Nanobody variants against an Anoxybacillus endonuclease

The target is the nucleotide excision repair endonuclease from Anoxybacillus.

Target sequence: MIKIDVPKEDIAVRVNNIELIPRKSGIYLLYGEDKNLLYIGKAENLRDRVKVHVSGQDFSSRKFSRLIQSISCIFVSCPMERDIYETYMINVLKPSFNTKKVYLYESEIMKNRRLKRRKKIEEENPLRFEKNVIDINIPDDFSL

Starting nanobody (VHH), numbered sequentially along the chain: EVQLVESGGGLVQAGGSLRLSCVASGINFYSWSTAWYRQPPGNERDWVATINTKRTHWADSVKGRFTVSRDNAKNTLYLQMNSLEPEDTATYYCWDQKEHIWGQGTLVTVSS

In silico complex, binder last:
Amino acid sequence: MIKIDVPKEDIAVRVNNIELIPRKSGIYLLYGEDKNLLYIGKAENLRDRVKVHVSGQDFSSRKFSRLIQSISCIFVSCPMERDIYETYMINVLKPSFNTKKVYLYESEIMKNRRLKRRKKIEEENPLRFEKNVIDINIPDDFSL
Amino acid sequence: EVQLVESGGGLVQAGGSLRLSCVASGINFYSWSTAWYRQPPGNERDWVATINTKRTHWADSVKGRFTVSRDNAKNTLYLQMNSLEPEDTATYYCWDQKEHIWGQGTLVTVSS
Repeated sequence: MIKIDVPKEDIAVRVNNIELIPRKSGIYLLYGEDKNLLYIGKAENLRDRVKVHVSGQDFSSRKFSRLIQSISCIFVSCPMERDIYETYMINVLKPSFNTKKVYLYESEIMKNRRLKRRKKIEEENPLRFEKNVIDINIPDDFSL
Repeated sequence: EVQLVESGGGLVQAGGSLRLSCVASGINFYSWSTAWYRQPPGNERDWVATINTKRTHWADSVKGRFTVSRDNAKNTLYLQMNSLEPEDTATYYCWDQKEHIWGQGTLVTVSS
């Protein structure tokens, strides 16, 4: 696998301080409790995009919007670089709720979709489908 | 405990310069990822600049006029403000992103 030198984060805020995020272009990382990495995305306007995820108004974030505790951003003005960094970071850091650009792992939301489909086949068995325990850790040696 | 103290504000004529300081205490090395914000009278706090160990970024409104520097020995962050305009009038705050701590602010007034 190629190695890309990803820039360090430029701003980090708690979820109640999302208004401190500037309206710049870049990459955002959404963290839950204990710095569990939930989601990585890109935006032309970081503040507006993060506000949408936190509000729960986006279909892509409804499953995790309530879990968001903090946000980190990396300012990246070039759209091509945003796509490259987003794709690379998703597959290295393995956030649990990404479904697009996931090539090197199965995200937790993808796993739950697969298990839900199997459980539907076993519908006459009243066993509960899942405990919603998300165990996501950033590798110790990841230098963001 | 962790504290940030801004200083260097004052009254200056348009076109002038000021250098602001933010002295940190109780913060370890990871807290050097800091930002400058400013709050114009009657307005919300606006982002000005961010510095981490590798890069600096500026708001478009201050780009080319402001620079950020750091003195690790003094645990101090500087904001050099040149070519000041009346629109730069604000209370300037240092923000520590690791501990989520503000300084108390230093007032900059730019007269026309």

All structures and binding effects described here are computed predictions, and none has been measured.

Q: Relative to the starting nanobody, would Q97V be expected to raise or lower binding?

A: Raise it, most likely. In CDR3, Q97 hydrogen-bonds to the backbone of target D10 and A12 and rests against I11. Valine gives up those bonds but packs along target E9, I11 and A12, while binder H100 gains a backbone bond to A12. A compact, branched side chain seems to suit this strand. The variant becomes the parent, the design on which further changes are made.

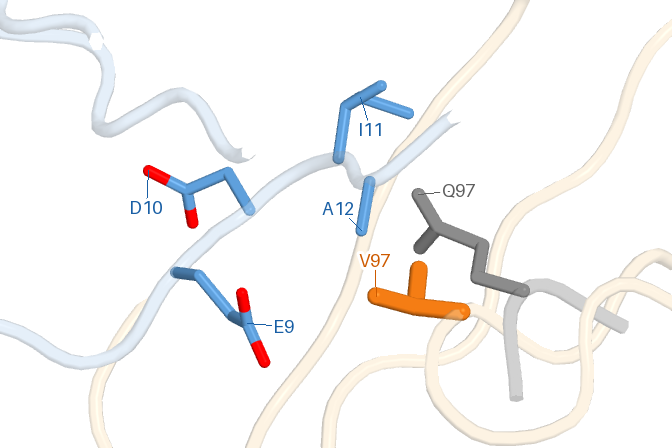
Q97V, with the old side chain in gray, the new one in orange, and target E9, D10, I11 and A12 in blue. Throughout, dashed lines are the polar contacts of just the one model drawn; the description keeps to bonds found in a majority of the models.

Q: Is predicted binding increased, decreased or unchanged by S33T/T50I/N52V?

A: Greatly decreased. In the parent, S33 of CDR1 bonds to the backbone of target E9, while in CDR2, T50 touches target D10 and N52 hydrogen-bonds to it. The variant cannot be placed reliably on the target. Greasier, branched side chains may suit this acidic patch poorly, but no single change can be blamed.

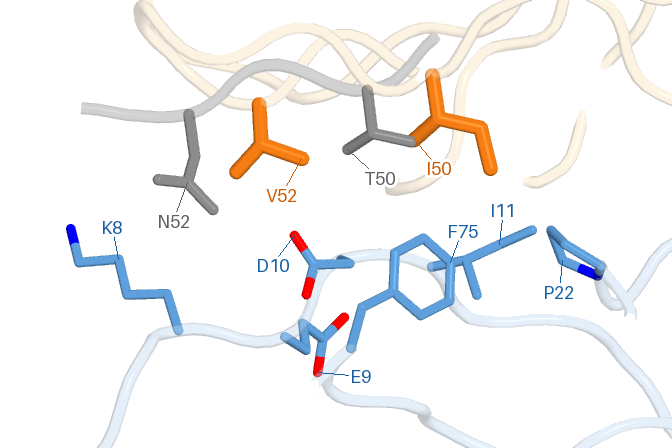
T50I and N52V, with target residues including E9, D10 and F75.

Q: Would N52R be a predicted gain or loss for binding?

A: A loss. Arginine trades the hydrogen bond to target D10 for a salt bridge and a backbone bond with E9, and lies against the target's K8, which is also positive. The exchange appears unfavorable in this parent, though such a balance could depend on the surrounding loop.

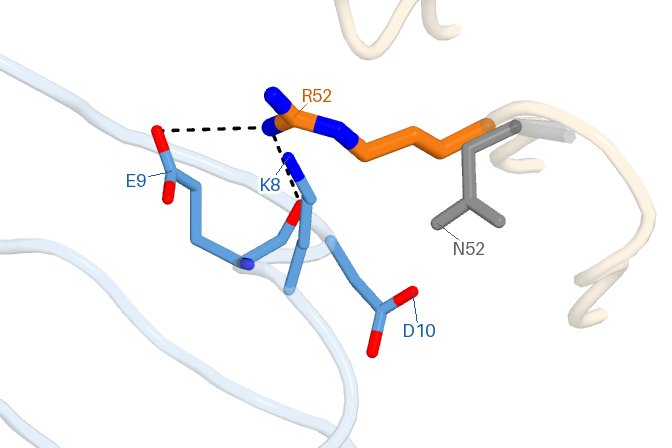
N52R beside target K8, E9 and D10.

Q: What is the likely effect of H57Y?

A: A large predicted loss in binding. H57 in CDR2 lies against target D10 and F75 and hydrogen-bonds to D10. Tyrosine keeps the packing without the bond. That alone need not explain so large a drop, and the longer, hydroxyl-tipped ring may be hard to accommodate.

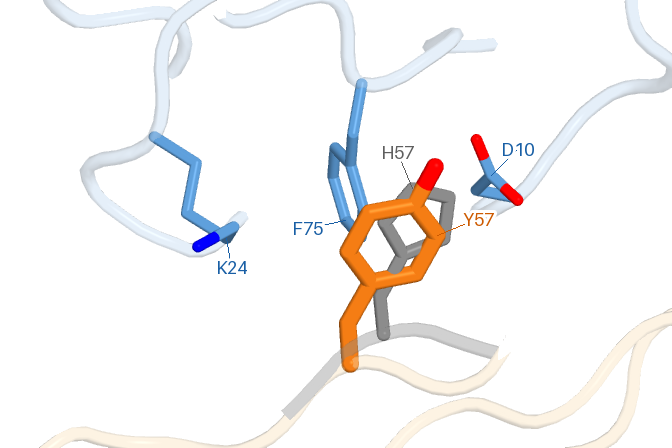
H57Y with target D10, K24 and F75.

Q: Relative to the parent, would S31H/N52P be expected to raise or lower binding?

A: Lower it sharply, most likely. Position 31 in CDR1 loses its backbone hydrogen bond with target K8, and proline at 52 cannot donate asparagine's bond to target D10. Binder S33 also lets go of target E9 and D10. Proline may distort the loop, although the two changes are not tested apart.

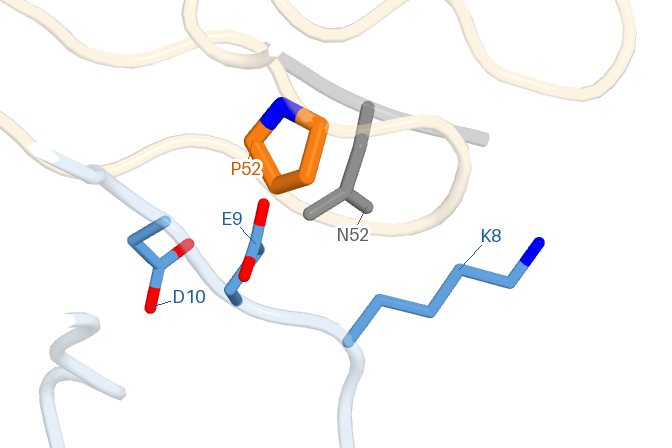
N52P beside target K8, E9 and D10.

Q: Does S31N/T53V leave modelled binding increased, decreased or unchanged?

A: Essentially unchanged. N31 only grazes target K8, where S31 has a backbone bond, and V53 in CDR2 loses threonine's faint contact with the same lysine. These peripheral contacts seem to matter little, and the parent stays.

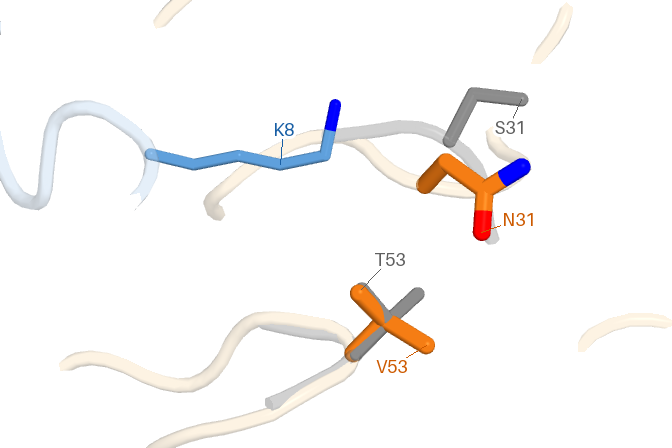
S31N and T53V near target K8.

Q: Would W58Y/H100Q be a gain or a loss for computed binding?

A: A gain. In CDR3, H100 bonds to the backbone of target A12, whereas glutamine bonds to the backbone of both A12 and R14. Its amide can donate and accept hydrogen bonds, which suits an exposed strand edge. Either ring at 58 in CDR2 merely brushes target K24, so Q100 is the likelier contributor, though it is not isolated. Both changes carry forward.

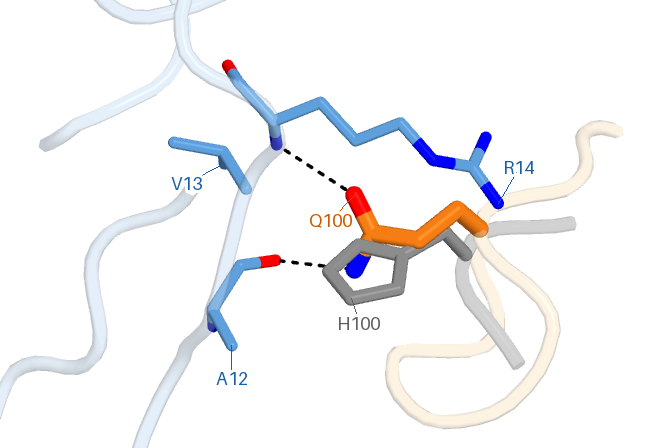
H100Q along target A12, V13 and R14.

Q: What is the likely effect of N52E?

A: A large loss in predicted binding. In this parent, N52 bonds to target D10 and the backbone of E9. Glutamate loses both bonds and puts a negative charge beside D10, which probably repels it. A new salt bridge from binder K54 to target D5 does not make up the difference.

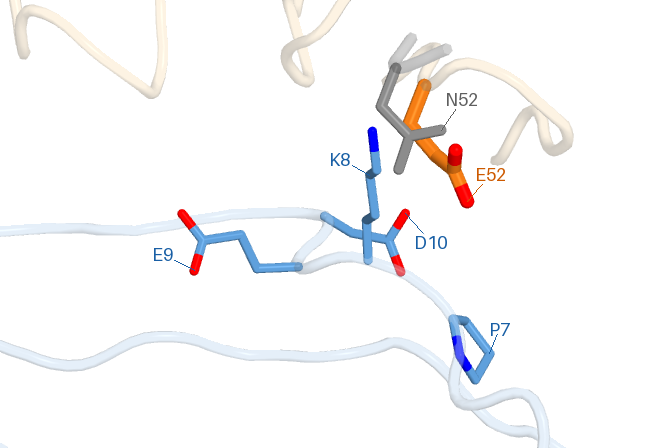
N52E with target P7, K8, E9 and D10.

Q: Would E99S be expected to raise or lower binding relative to the parent?

A: Neither; binding would likely stay about the same. E99 in CDR3 only skims target R14, and serine makes no lasting contact. The opposite charges apparently contribute little, and the parent is kept.

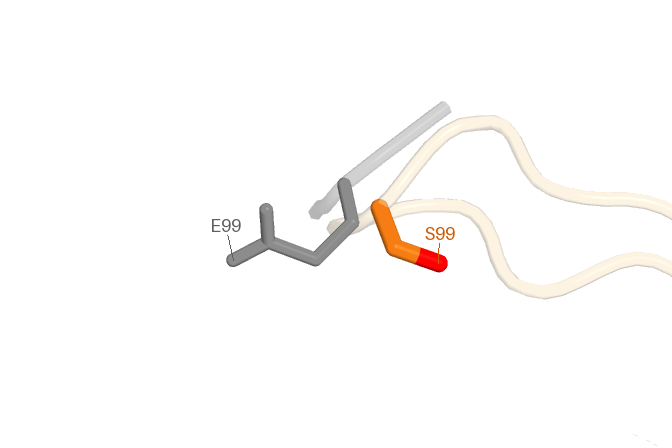
E99S, with no target residue near enough to be drawn.

Q: Is predicted binding increased, decreased or unchanged by K54G/H57F?

A: About unchanged, so neither CDR2 change is kept. Glycine removes a marginal contact with target D5. Phenylalanine still lies against target D10 and F75 but cannot hydrogen-bond to D10. This suggests that the bond is dispensable and that tyrosine's trouble lies in its hydroxyl, although the parent differs and K54G clouds the comparison.

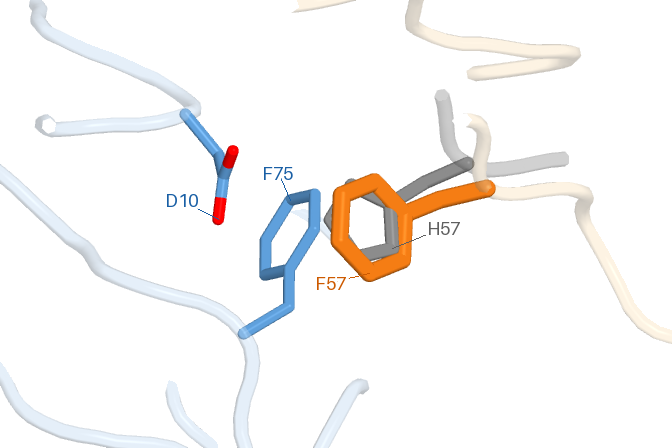
H57F with target D10 and F75.

Q: Would R55M/W95Y be a predicted gain or loss for binding?

A: A loss. R55 in CDR2 forms a salt bridge with target D10, bonds to the backbone of F75 and leans on P7. Uncharged methionine keeps none of this. Y95 in CDR3 adds a bond to the backbone of target A12, but the missing arginine plausibly outweighs it.

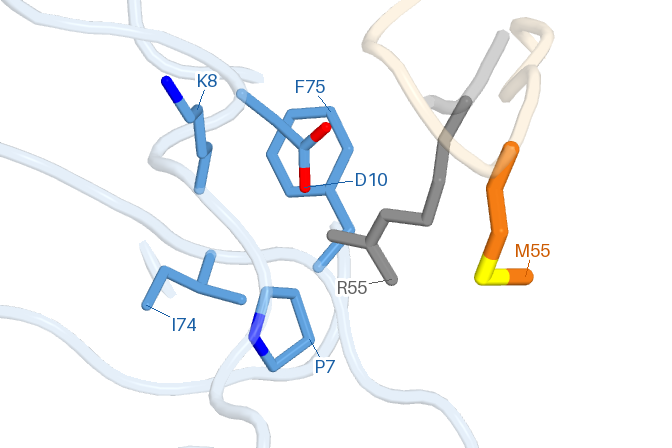
R55M with target residues including P7, D10 and F75.

Q: What is the likely effect of N52R/T53G/T56I?

A: A predicted gain in binding, and all three CDR2 changes enter the parent. R52 again gives up target D10 for a salt bridge with E9, bonding to its backbone and packing against K8 and E9. Binder H57 loses its hold on target D10, and neither G53 nor I56 makes steady contact.

Since N52R alone is a loss in an earlier parent, context evidently matters. Glycine may let the loop seat arginine better, but T56I or the intervening W58Y/H100Q could also contribute.

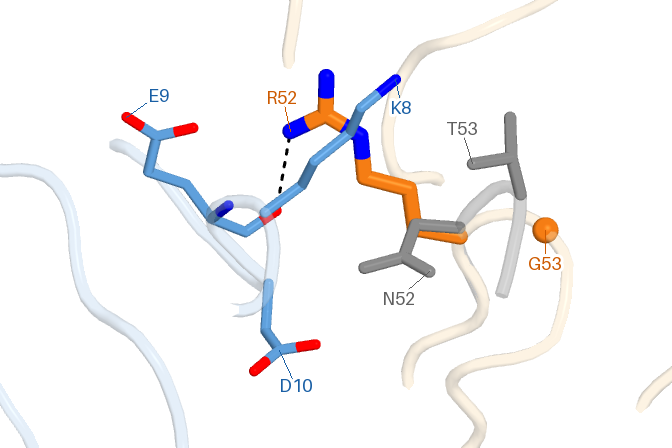
N52R and T53G beside target K8, E9 and D10.

Q: Relative to this parent, would T50D/R52A be expected to raise or lower binding?

A: Lower it greatly, most likely. No dependable binding arrangement emerges. Alanine is too short to replace arginine's contacts with target K8 and E9, and aspartate at 50 puts a negative charge where threonine touches target D10. Either change could be responsible.

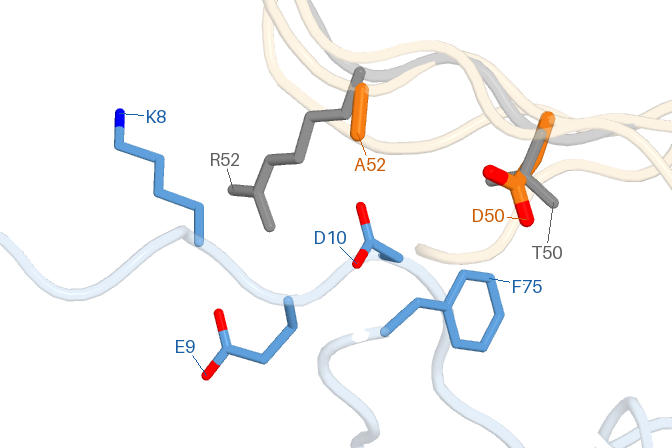
R52A and T50D laid onto the parent's pose, with target K8, E9, D10 and F75.

Q: Does S33Y/T50H/Y58V leave computed binding increased, decreased or unchanged?

A: Greatly decreased, with the nanobody's placement left uncertain. In the parent, S33 bonds to the backbone of target E9 and D10, and T50 sits against D10. Rings at these close quarters may crowd the strand. Y58 hardly reaches target K24, making its replacement a less obvious cause.

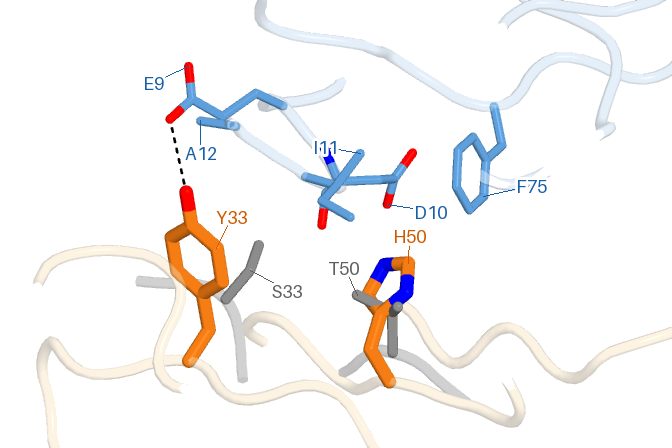
S33Y and T50H with target E9 through A12 and F75.

Q: Would S33Y/R52Y/R55Y be a gain or a loss for modelled binding?

A: A large loss. The tyrosines replace the small serine that bonds to the target's backbone and both arginines that pair with target E9 and D10. No convincing complex is predicted, so lost charge pairing and added bulk are only inferred causes.

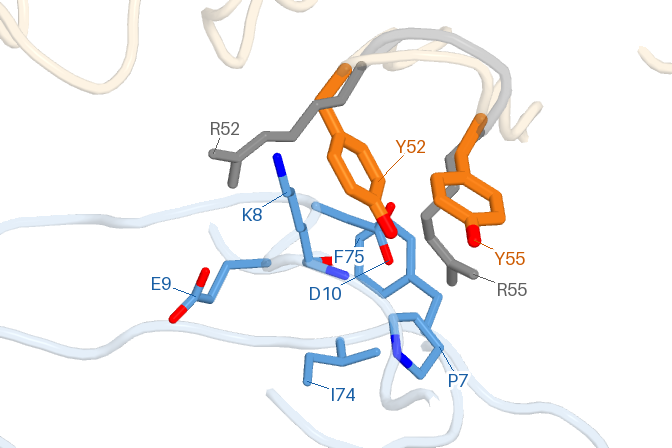
R52Y and R55Y laid onto the parent's pose, with target residues including E9, D10 and F75.

Q: What is the likely effect of T50P/V97I?

A: A steep loss in predicted binding, again without a reliable placement. Proline removes a backbone NH and may deform the start of CDR2, where T50 meets target D10. Isoleucine adds bulk where V97 fits against target I11 and A12. Their effects cannot be separated.

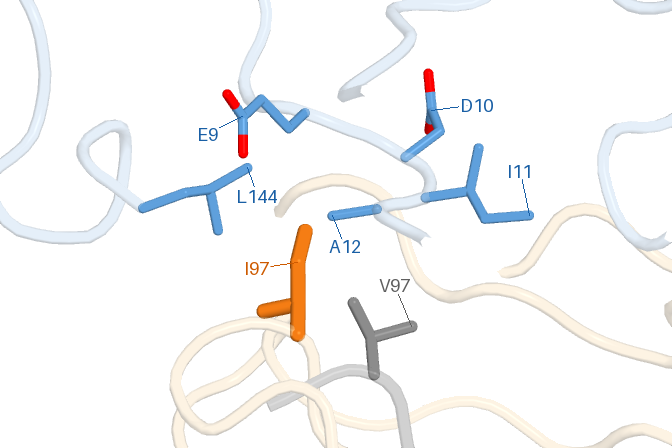
V97I with target E9 through A12 and L144.

Q: Would R52N/E99T be expected to raise or lower binding relative to the parent?

A: Lower it, most likely. Asparagine bonds to target D10 and the backbone of K8 and E9 but forfeits the E9 salt bridge. T99 loses a faint contact with target R14, and binder Q100 loses its bond to that residue's backbone. As E99S is about neutral, the result hints that this loop prefers arginine at 52, though threonine may have its own cost.

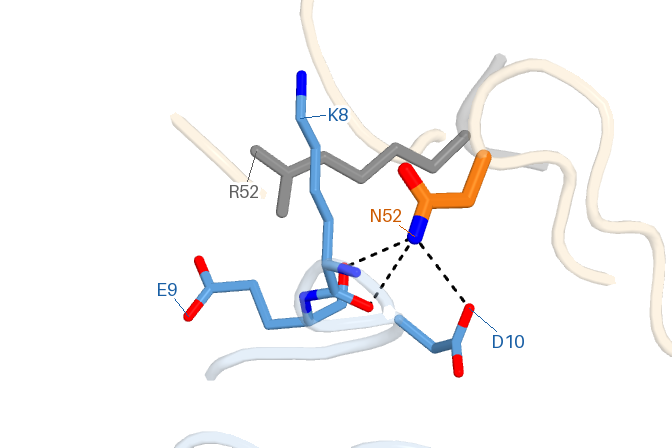
R52N beside target K8, E9 and D10.

The best design overall carries N52R/T53G/T56I/W58Y/Q97V/H100Q. It is predicted to bind far better than the starting nanobody, and its interface is modelled with confidence.

Final sequence: EVQLVESGGGLVQAGGSLRLSCVASGINFYSWSTAWYRQPPGNERDWVATIRGKRIHYADSVKGRFTVSRDNAKNTLYLQMNSLEPEDTATYYCWDVKEQIWGQGTLVTVSS

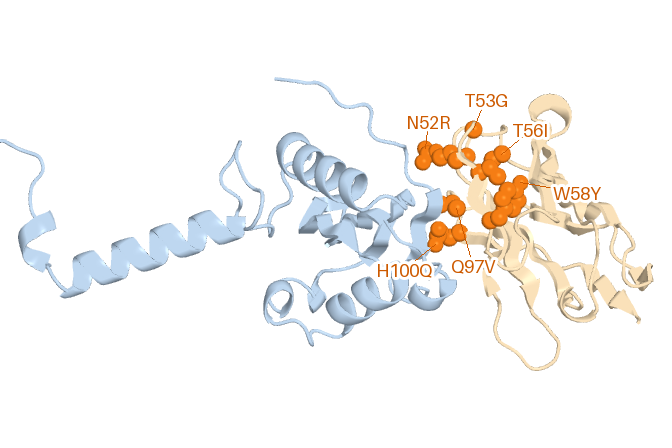
The whole final complex, with the target in pale blue, the binder in pale orange and the side chains that differ from the start as orange spheres.

The predictions favor a binder that follows the target's backbone from E9 to R14, with a small hydrogen-bonding serine at binder position 33, a compact valine at 97 and a glutamine amide at 100. Around the target's acidic E9 and D10, they favor a small threonine at 50 and positive charge from R55 and R52, the latter only in the later design that includes G53 and I56.

Aromatic side chains complete the modelled interface. Histidine at 57, or perhaps phenylalanine, covers target F75. Binder Y37, W95 and W102 gather around target L20, and binder W47 meets target P22, K24 and F75, though none of these four is tested alone.

The predictions argue against glutamate at 52 and tyrosine at 57. Less directly, because the changes come in combinations, they also disfavor proline at 50 or 52, an acid at 50, larger side chains at 33 and 50, and giving up R55.